Designing a minibinder against a YaeQ family protein

The target was a YaeQ family protein from Catenovulum, or possibly one domain of it: MADGSTIIKADINVSHIDSQDFLTRSEILAVHQAESNQHLVQRILAWAIFRHQQLQMSKAICIGDEPDLFVKRNDVQFEHWIEVDQLSLDRLEKAEAKSEHVWLFYCDQQKAQKLHKLINKHPNLQLVEYDADLVESLSQLVSKNLSWSVMIDHDLLTVAAGDAFFQSKLTLFHPLTVPALDLIH

The starting design was a helical minibinder of 65 residues: MRREIRRLRRELDEVERLGPELADQVDLIRVFIDEAERHGPTPSLTRRLRKQVRGAQQRLRELNQ

Predicted starting complex, target first:
């Protein structure tokens, strides 16, 4: 089908403890038939966690050359290029050519293995690992109307999704100097 | 610990009363206060909630300047 997307309304309220930032994100999400619930959850979590007011989600998820989430610098360059679930070396090369910072948010360590081996050669690459149990649990709660409340305290992520309540840790991997780390803390 | 959580709820309600434009922030903190009461507050969660309420109180002071 040329248009195999479903529609999900997502309302996400986020509090960052150390910075005392409160962030409300509300969006109508098109979810392509090829996008798994695990990929969607990781995309929404990245959207909640990343503290840039200019953050956008791509409308062409699972296809095309666009990042999964991004912050534009101008018409042709990105301040932040954000990938969810996996990032191939070819795509990393393309992202770095167009972006000041590149991010991968993932939960499967095997999918990030090659990037971990190369991370010291890529000073503007950041890797953010979710707890796989959190992603699986939230994947089972995906519905047409999502309303999550998220509290972030350094590496501790607390999520309230309906009656469900989760606490888990994020793990951040980065080169020695990373000017963008404040966007998650 | 339940007394502390009830106190934080009352303080948060006062923030909302005095600063209705903070309602979304207050509602978010209230979600986690409700979860703390339902699941039993821990010292760690209580500290985080106290910090959140104080942050909302500070935001209220900034609005009134």
């Amino acid at each position: 089908m040329a248009d195999g997307s479903t529609i999900i309304k997502a309302d996400i309220n986020v509090s960052h403890i150390d910075s005392q930032d409160f962030l409300t994100r509300s969006e109508i999400l098109a979810v392509h038939q090829a996008e798994s619930n695990q990929h969607l959850v990781q995309r929404i979590l990245a959207w909640a966690i990343f503290r840039h007011q200019q953050l956008q989600m791509s409308k062409a998820i699972c296809i095309g050359d666009e990042p999964d989430l991004f912050v534009k610098r101008n018409d042709v360059q990105f301040e932040h290029w954000i990938e969810v679930d996996q990032l191939s070396l070819d795509r990393l090369e393309k992202a770095e050519a167009k972006s000041e910072h590149v991010w991968l948010f993932y939960c499967d360590q095997q999918k990030a293995q090659k990037l971990h081996k190369l991370i010291n050669k890529h000073p503007n690459l950041q890797l953010v690992e979710y707890d796989a149990d959190l992603v699986e649990s939230l994947s089972q709660l995906v519905s047409k109307n999502l309303s999550w409340s998220v509290m972030i305290d350094h590496d501790l992520l607390t999520v309230a999704a309906g009656d469900a309540f989760f606490q888990s840790k994020l793990t951040l991997f980065h080169p020695l100097t990373v000017p963008a780390l404040d966007l998650i803390h | 610990m339940r007394r502390e959580i009830r106190r934080l709820r009352r303080e948060l309600d006062e923030v909302e009363r005095l600063g209705p434009e903070l309602a979304d922030q207050v509602d978010l903190i209230r979600v986690f206060i409700d979860e703390a009461e339902r699941h039993g507050p821990t010292p760690s969660l209580t500290r985080r909630l106290r910090k959140q309420v104080r942050g909302a109180q500070q935001r209220l002071r900034e609005l009134n300047q």

The site lay mostly on the target's β-strands. One side included Asn13, Ser15, Ile17, Gln20 and Phe22, and the other ran from Ser149 and Met151 through Asp153 to Phe165. The binder met this surface with its second helix, including Gln25, Leu28 and Phe32, and its third, including Arg48, Lys51 and Gln52.

All structures and outcomes described here were predicted by computation, and none was measured. Each candidate was made from, and compared with, the best design up to that point, called the parent.

1. Binder Gln25, in the second helix, lay against target Phe22 and was changed to Arg. The candidate was predicted to bind more tightly and became the parent. Arg25 kept the Phe22 contact and added a hydrogen bond to the backbone of target Gln20, probably helped by its long reach and hydrogen-donating tip. Binder Gln52 also gained a hydrogen bond to Gln20, while binder Lys51 lost a salt bridge to target Asp18 and binder Phe32 drew away from target Ala160.

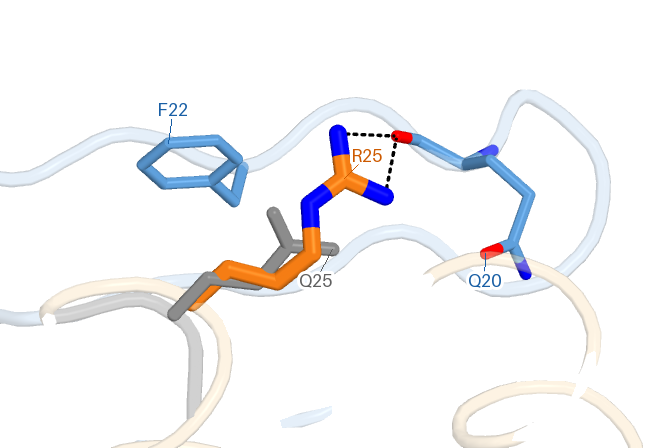
Gln25 to Arg beside target Gln20 and Phe22, with the old side chain gray, the new one orange and target residues blue. In every panel, a dashed line is a polar contact in that particular model; the text goes by what most predictions agree on, which may be fewer bonds.

2. The substitution was His39 to Arg, farther along the binder's second helix, where the histidine touched target Phe165. Predicted affinity was essentially unchanged, and the parent stayed. Arg39 still touched Phe165 and formed a hydrogen bond to the backbone of target Asp163. An added bond on an exposed loop may gain little, since water can serve as an equally good partner.

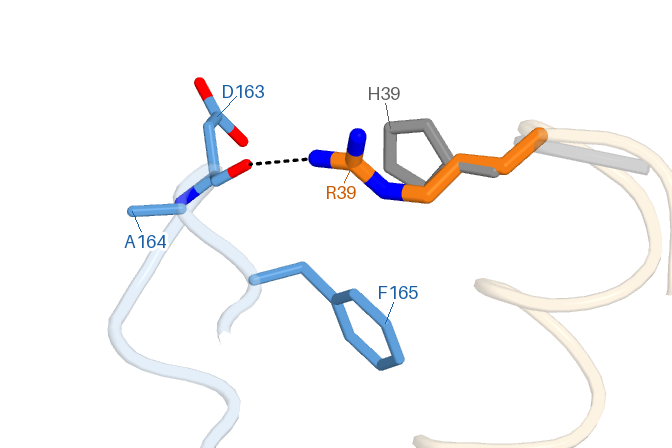
His39 to Arg, with target Asp163, Ala164 and Phe165.

3. This candidate combined Leu28 to Ser, Lys51 to Tyr and Gly55 to Leu. Binder Leu28 had covered target Asn13, Val14, Ser15 and Ser149, Lys51 had rested on target Ile17, and Gly55 had only grazed target Gln20. The calculation strongly disfavored the combination, which was dropped. The binder could no longer be placed reliably on the target, and no single substitution could be assigned the loss.

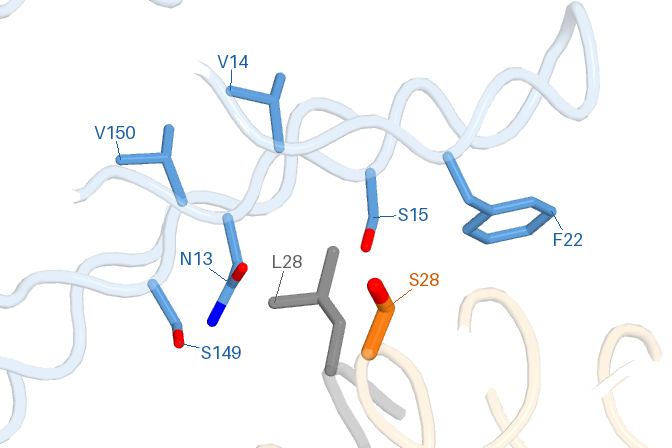
Leu28 to Ser, with target Asn13, Val14, Ser15, Phe22 and Ser149.

4. Binder Arg25, which bonded to the backbone of target Gln20 and leaned on Phe22, was changed to Lys. Predicted affinity fell sharply, and Arg was kept. No dependable arrangement of the complex emerged. Positive charge alone was apparently insufficient: lysine lacks the flat, hydrogen-bonding end that arginine and glutamine both have, which may suit a position beside an aromatic ring.

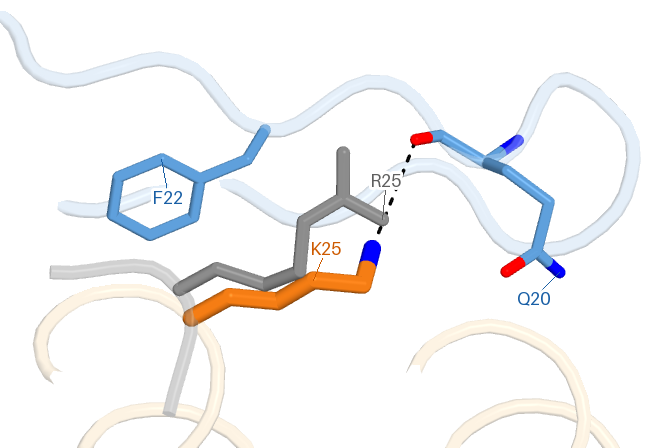
Arg25 to Lys, with target Gln20 and Phe22.

5. Arg25 to Gln was tried with Lys51 to Gly and Gln52 to Ile. Binder Arg25 had engaged target Gln20 and Phe22, Lys51 and Gln52 had both touched target Ile17, and Gln52 had made hydrogen bonds to target Ser15 and Gln20. The candidate ranked far lower and was set aside. Its position on the target was uncertain. Isoleucine cannot make side-chain hydrogen bonds and glycine tends to destabilize a helix, but these possible costs could not be separated from the loss of Arg25.

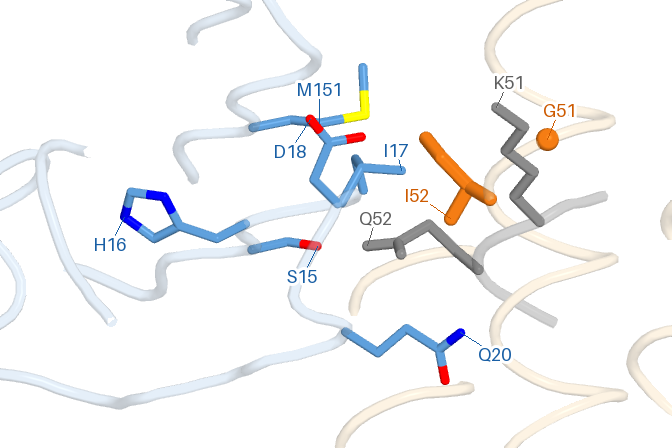
Gln52 to Ile and Lys51 to Gly, with target Ser15, Ile17, Gln20 and Met151.

6. In the binder's third helix, Arg48 stretched across target Ile17, Met151 and Asp153. The substitution was Arg48 to Ile. This candidate was predicted to bind much more weakly, so the parent stood. No trustworthy complex was obtained. Arginine can lay its aliphatic stem on nonpolar residues while holding its charge near an aspartate, a pairing that short, neutral isoleucine presumably could not reproduce.

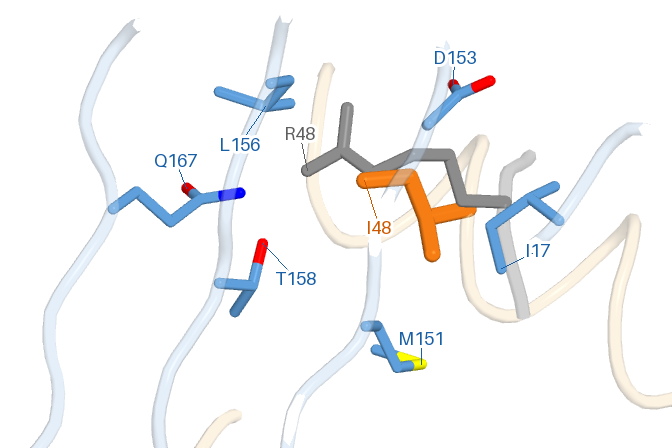
Arg48 to Ile, with target Ile17, Met151, Asp153 and Leu156.

7. Next came Gln52 to Trp, at the binder position that touched target Ile17 and was hydrogen-bonded to target Ser15 and Gln20. It was heavily disfavored by the calculation and was not retained. The binder found no well-defined seat. A bulky indole probably could neither fit the space nor replace the bonds made by the glutamine amide.

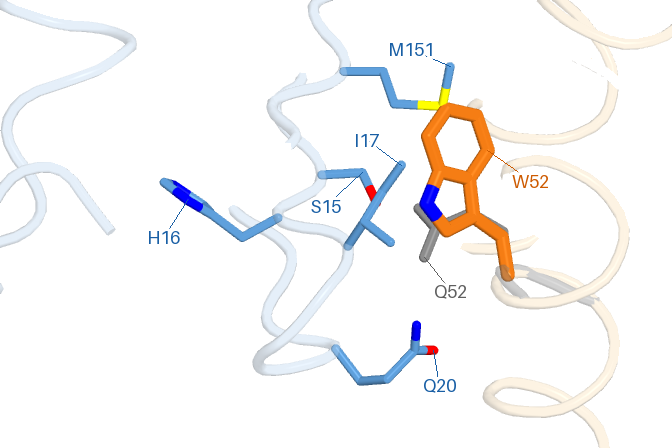
Gln52 to Trp, laid onto the parent's pose, with target Ser15, Ile17, Gln20 and Met151.

8. Lys51 to Tyr was now tested alone, at the binder position resting against target Ile17. Predicted affinity dropped steeply, and Lys51 remained. Again the complex was unresolved, and the parent's modest contact with Ile17 did not explain so large an effect. This substitution could by itself have accounted for candidate 3, leaving the effects of Ser28 and Leu55 unknown.

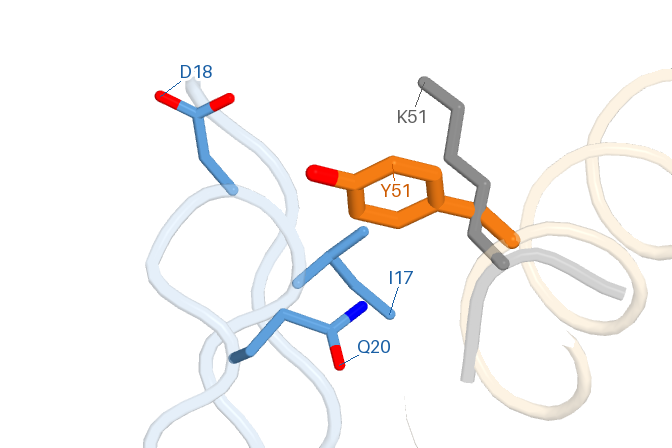
Lys51 to Tyr, with target Ile17, Asp18 and Gln20.

9. The substitutions were Leu28 to Val, Leu49 to Arg and Gly55 to Arg. Binder Leu28 had sat over target Asn13, Val14, Ser15 and Ser149, whereas Leu49 and Gly55 had only brushed target Met151 and Gln20, respectively. The set ranked far below the parent and was discarded. It gave no credible bound structure. Valine is a poorer helix former than leucine, and a charge at position 49 might have disturbed the binder's own core, but neither idea was tested separately.

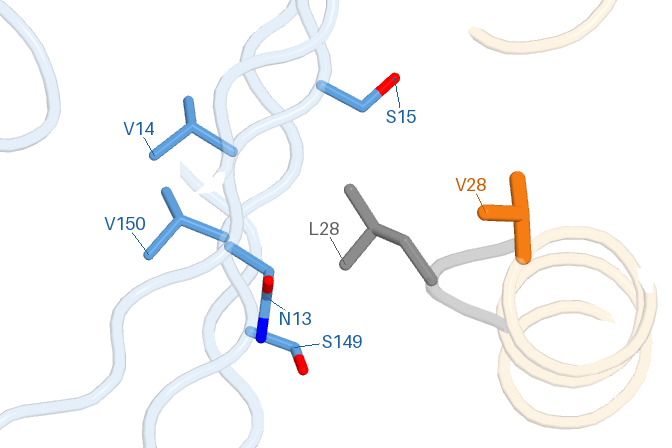
Leu28 to Val, laid onto the parent's pose, with target Asn13, Val14, Ser15 and Ser149.

10. Here Arg25 to His accompanied Phe32 to Trp and Leu49 to Met. Binder Arg25 had contacted target Gln20 and Phe22, and Leu49 had just reached target Met151. Binder Phe32 had spread over target Ser149, Val150, Met151, Thr158 and Phe165. Much weaker binding was predicted, and the parent was kept. With no reliable placement to inspect, crowding by Trp32 and the shorter reach of His25 were only possible explanations.

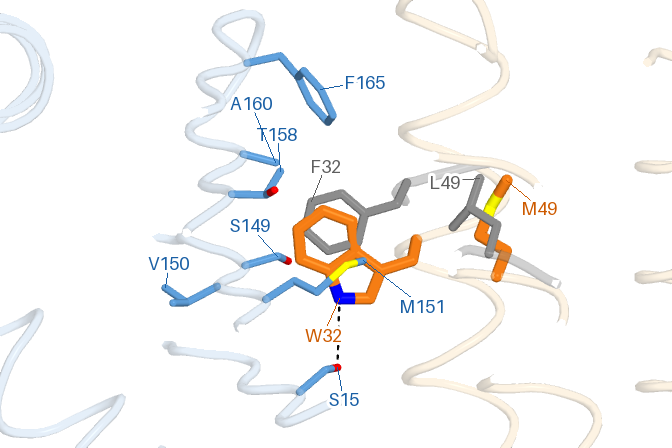
Phe32 to Trp and Leu49 to Met, with target Ser149, Val150, Met151, Thr158 and Phe165.

11. Binder Leu28, lying over target Asn13, Val14, Ser15 and Ser149, was changed to Asp. Predicted affinity rose substantially, and this candidate became the parent. Asp28 formed hydrogen bonds to Asn13 and Ser149 and touched target Phe22, while binder Phe32 lost contact with target Phe165. The likely lesson was that leucine had covered polar groups without satisfying them. A short carboxylate could instead accept hydrogen bonds from the asparagine and the serine, bridging the two sides of the site.

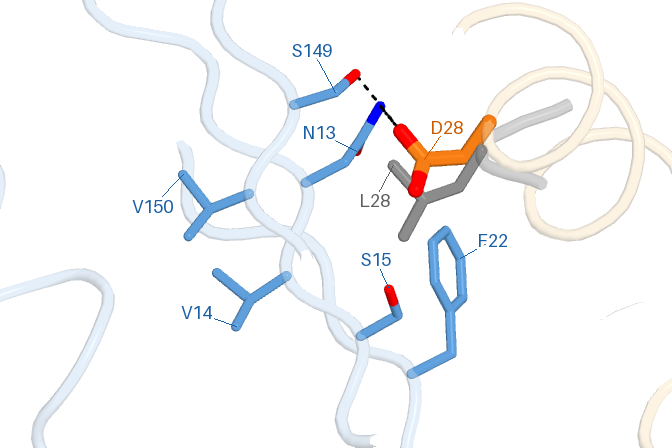
Leu28 to Asp, with target Asn13, Ser15, Phe22 and Ser149.

12. The next substitution was Leu45 to Phe, in the binder's third helix, where the leucine met target Phe165. The candidate ranked much lower, so Leu45 stayed. Phe45 reached target Met151 as well as Phe165, and other contacts shifted. Binder Phe32 regained Phe165 and the backbone of binder Lys51 bonded to target Gln20, but binder Asp24 left target Phe22, His39 left Phe165, and Gln52 lost its bond to Gln20. The larger ring may have nudged the whole binder out of its preferred position.

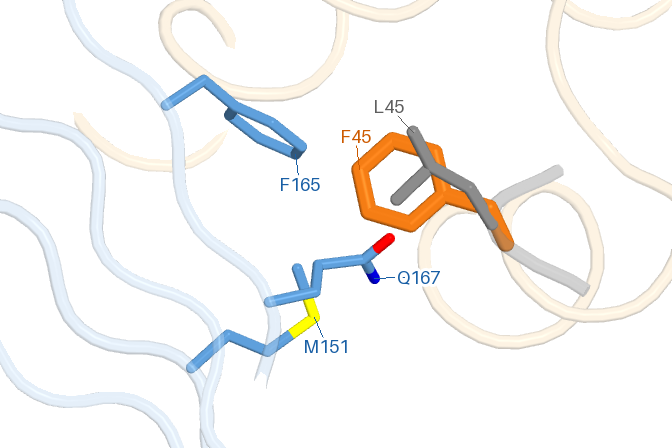
Leu45 to Phe, with target Met151, Phe165 and Gln167.

13. Binder Glu35, which touched target Phe165 from the second helix, was changed to Ile. The calculation showed no clear preference, and the parent was retained. Ile35 contacted Phe165 and target Ala160, which binder Phe32 now also reached. Binder Arg38 gained a salt bridge to target Asp163, and binder His39 bonded to that residue's backbone. These additions brought no evident benefit, for reasons the contacts did not reveal.

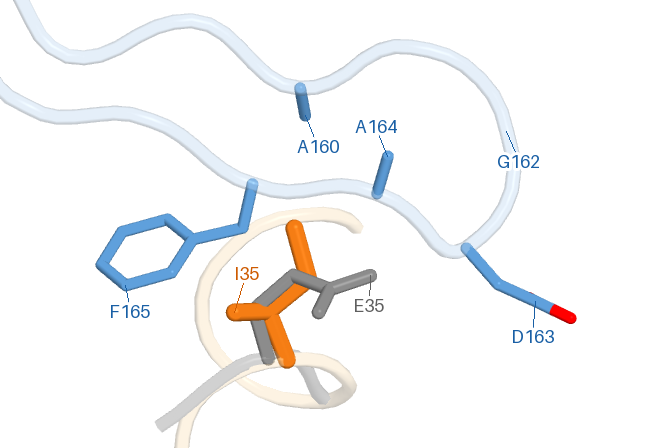
Glu35 to Ile, with target Ala160, Gly162, Asp163 and Phe165.

14. This candidate carried Arg25 to Gln, Asp28 to Phe and Lys51 to Tyr. Binder Arg25 had engaged target Gln20 and Phe22, Asp28 had bonded to target Asn13 and Ser149, and Lys51 had touched target Ile17. It was predicted to bind far more weakly and went no further. Phe28 covered a broad patch including Asn13, Ser149 and Met151, and Tyr51 touched Ile17 and Gln20. However, the hydrogen bonds from positions 25 and 28 were gone, as was the one from binder Gln52 to Gln20. Wider contact apparently did not compensate, although the share of each substitution was unknown.

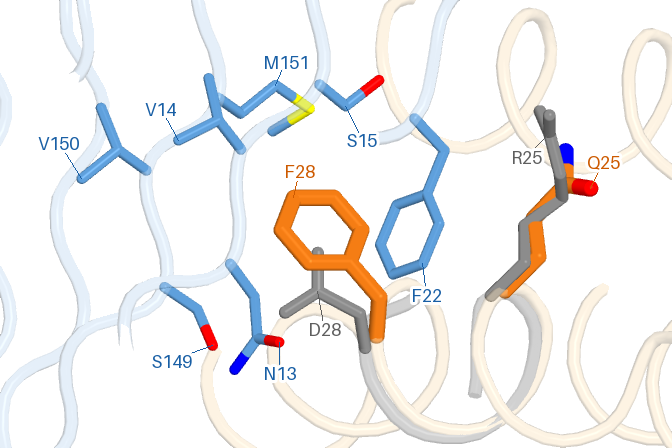
Asp28 to Phe and Arg25 to Gln, with target Asn13, Ser15, Phe22, Ser149 and Met151.

15. Asp24 to Val, Glu35 to His and His39 to Arg were introduced together in the binder's second helix. Asp24 had touched target Phe22, and Glu35 and His39 had touched target Phe165. The calculation favored this candidate, making it the parent. Val24 offered Phe22 a nonpolar surface, and Arg39 stayed against Phe165. His35 bonded to the backbone of target Gly162 and touched Asp163 and Phe165. Binder Arg25 and the backbone of Lys51 gained hydrogen bonds to target Gln20, and binder Phe32 regained target Ala160. Replacing acidic residues near aromatic rings and an acidic loop may have helped, but the gain belonged to the set, and Arg39 alone had made little difference in an earlier parent.

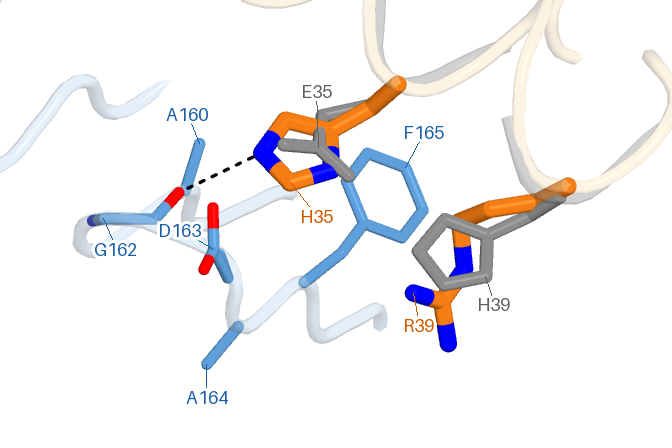
Glu35 to His and His39 to Arg, with target Gly162, Asp163 and Phe165.

16. Binder Arg48 lay across target Ile17, Met151 and Asp153, and in this parent formed a salt bridge with Asp153. It was changed to Tyr. Predicted affinity fell a long way, and Arg48 was retained. The bound arrangement became uncertain, as it had with isoleucine. Since neither a short aliphatic residue nor a large aromatic one served, the position probably needed arginine's combination of reach, flexibility and charge.

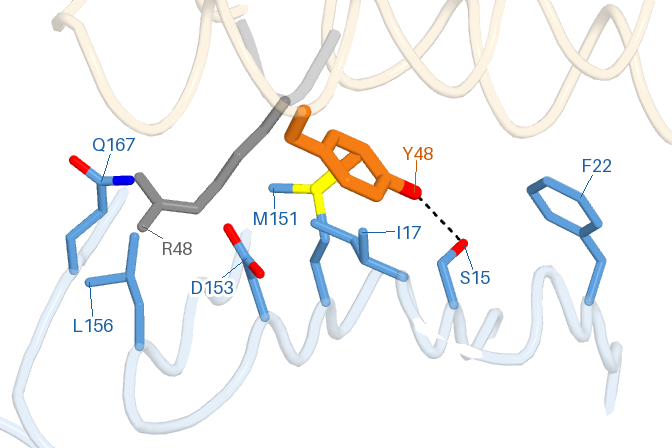
Arg48 to Tyr, with target Ile17, Met151, Asp153 and Leu156.

The best design overall was candidate 15, which carried Asp24 to Val, Gln25 to Arg, Leu28 to Asp, Glu35 to His and His39 to Arg. It ranked far above the starting design, and its interface was predicted with confidence: MRREIRRLRRELDEVERLGPELAVRVDDIRVFIDHAERRGPTPSLTRRLRKQVRGAQQRLRELNQ

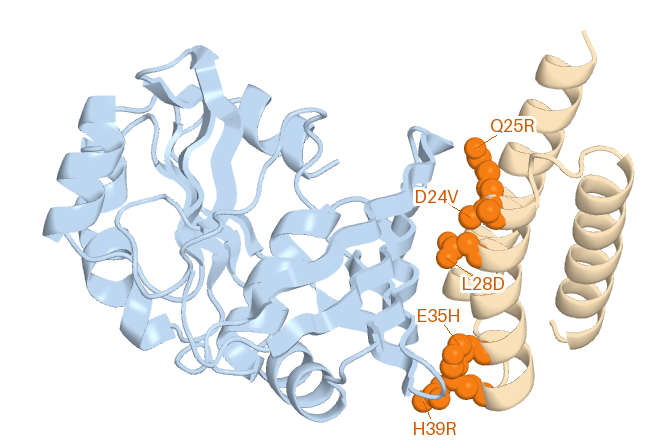
The final complex, with the target pale blue, the binder pale orange and the side chains that differ from the start as orange spheres.

The predictions favored a binder that matched this target's polar groups closely. In the second helix, they preferred Asp28 to accept hydrogen bonds from target Asn13 and Ser149, and Arg25 to lie on target Phe22 while bonding to Gln20. Phe32 supplied broad nonpolar contact around target Met151, although it was never varied alone. Val24 beside Phe22, with His35 and Arg39 near target Phe165, was favored as a group.

In the third helix, the predictions favored keeping the moderately sized Leu45 against target Phe165, the long, positive Arg48 near target Met151 and Asp153, the flexible Lys51 on target Ile17, and the amide of Gln52 bonded to target Ser15 and Gln20. They argued against Lys at binder position 25, Ile at 48, and the aromatic replacements tried at 45, 48, 51 and 52. Covering more of this surface was not enough to raise predicted affinity, and the clearest gains from single substitutions came with new hydrogen bonds to target Asn13, Ser149 and Gln20.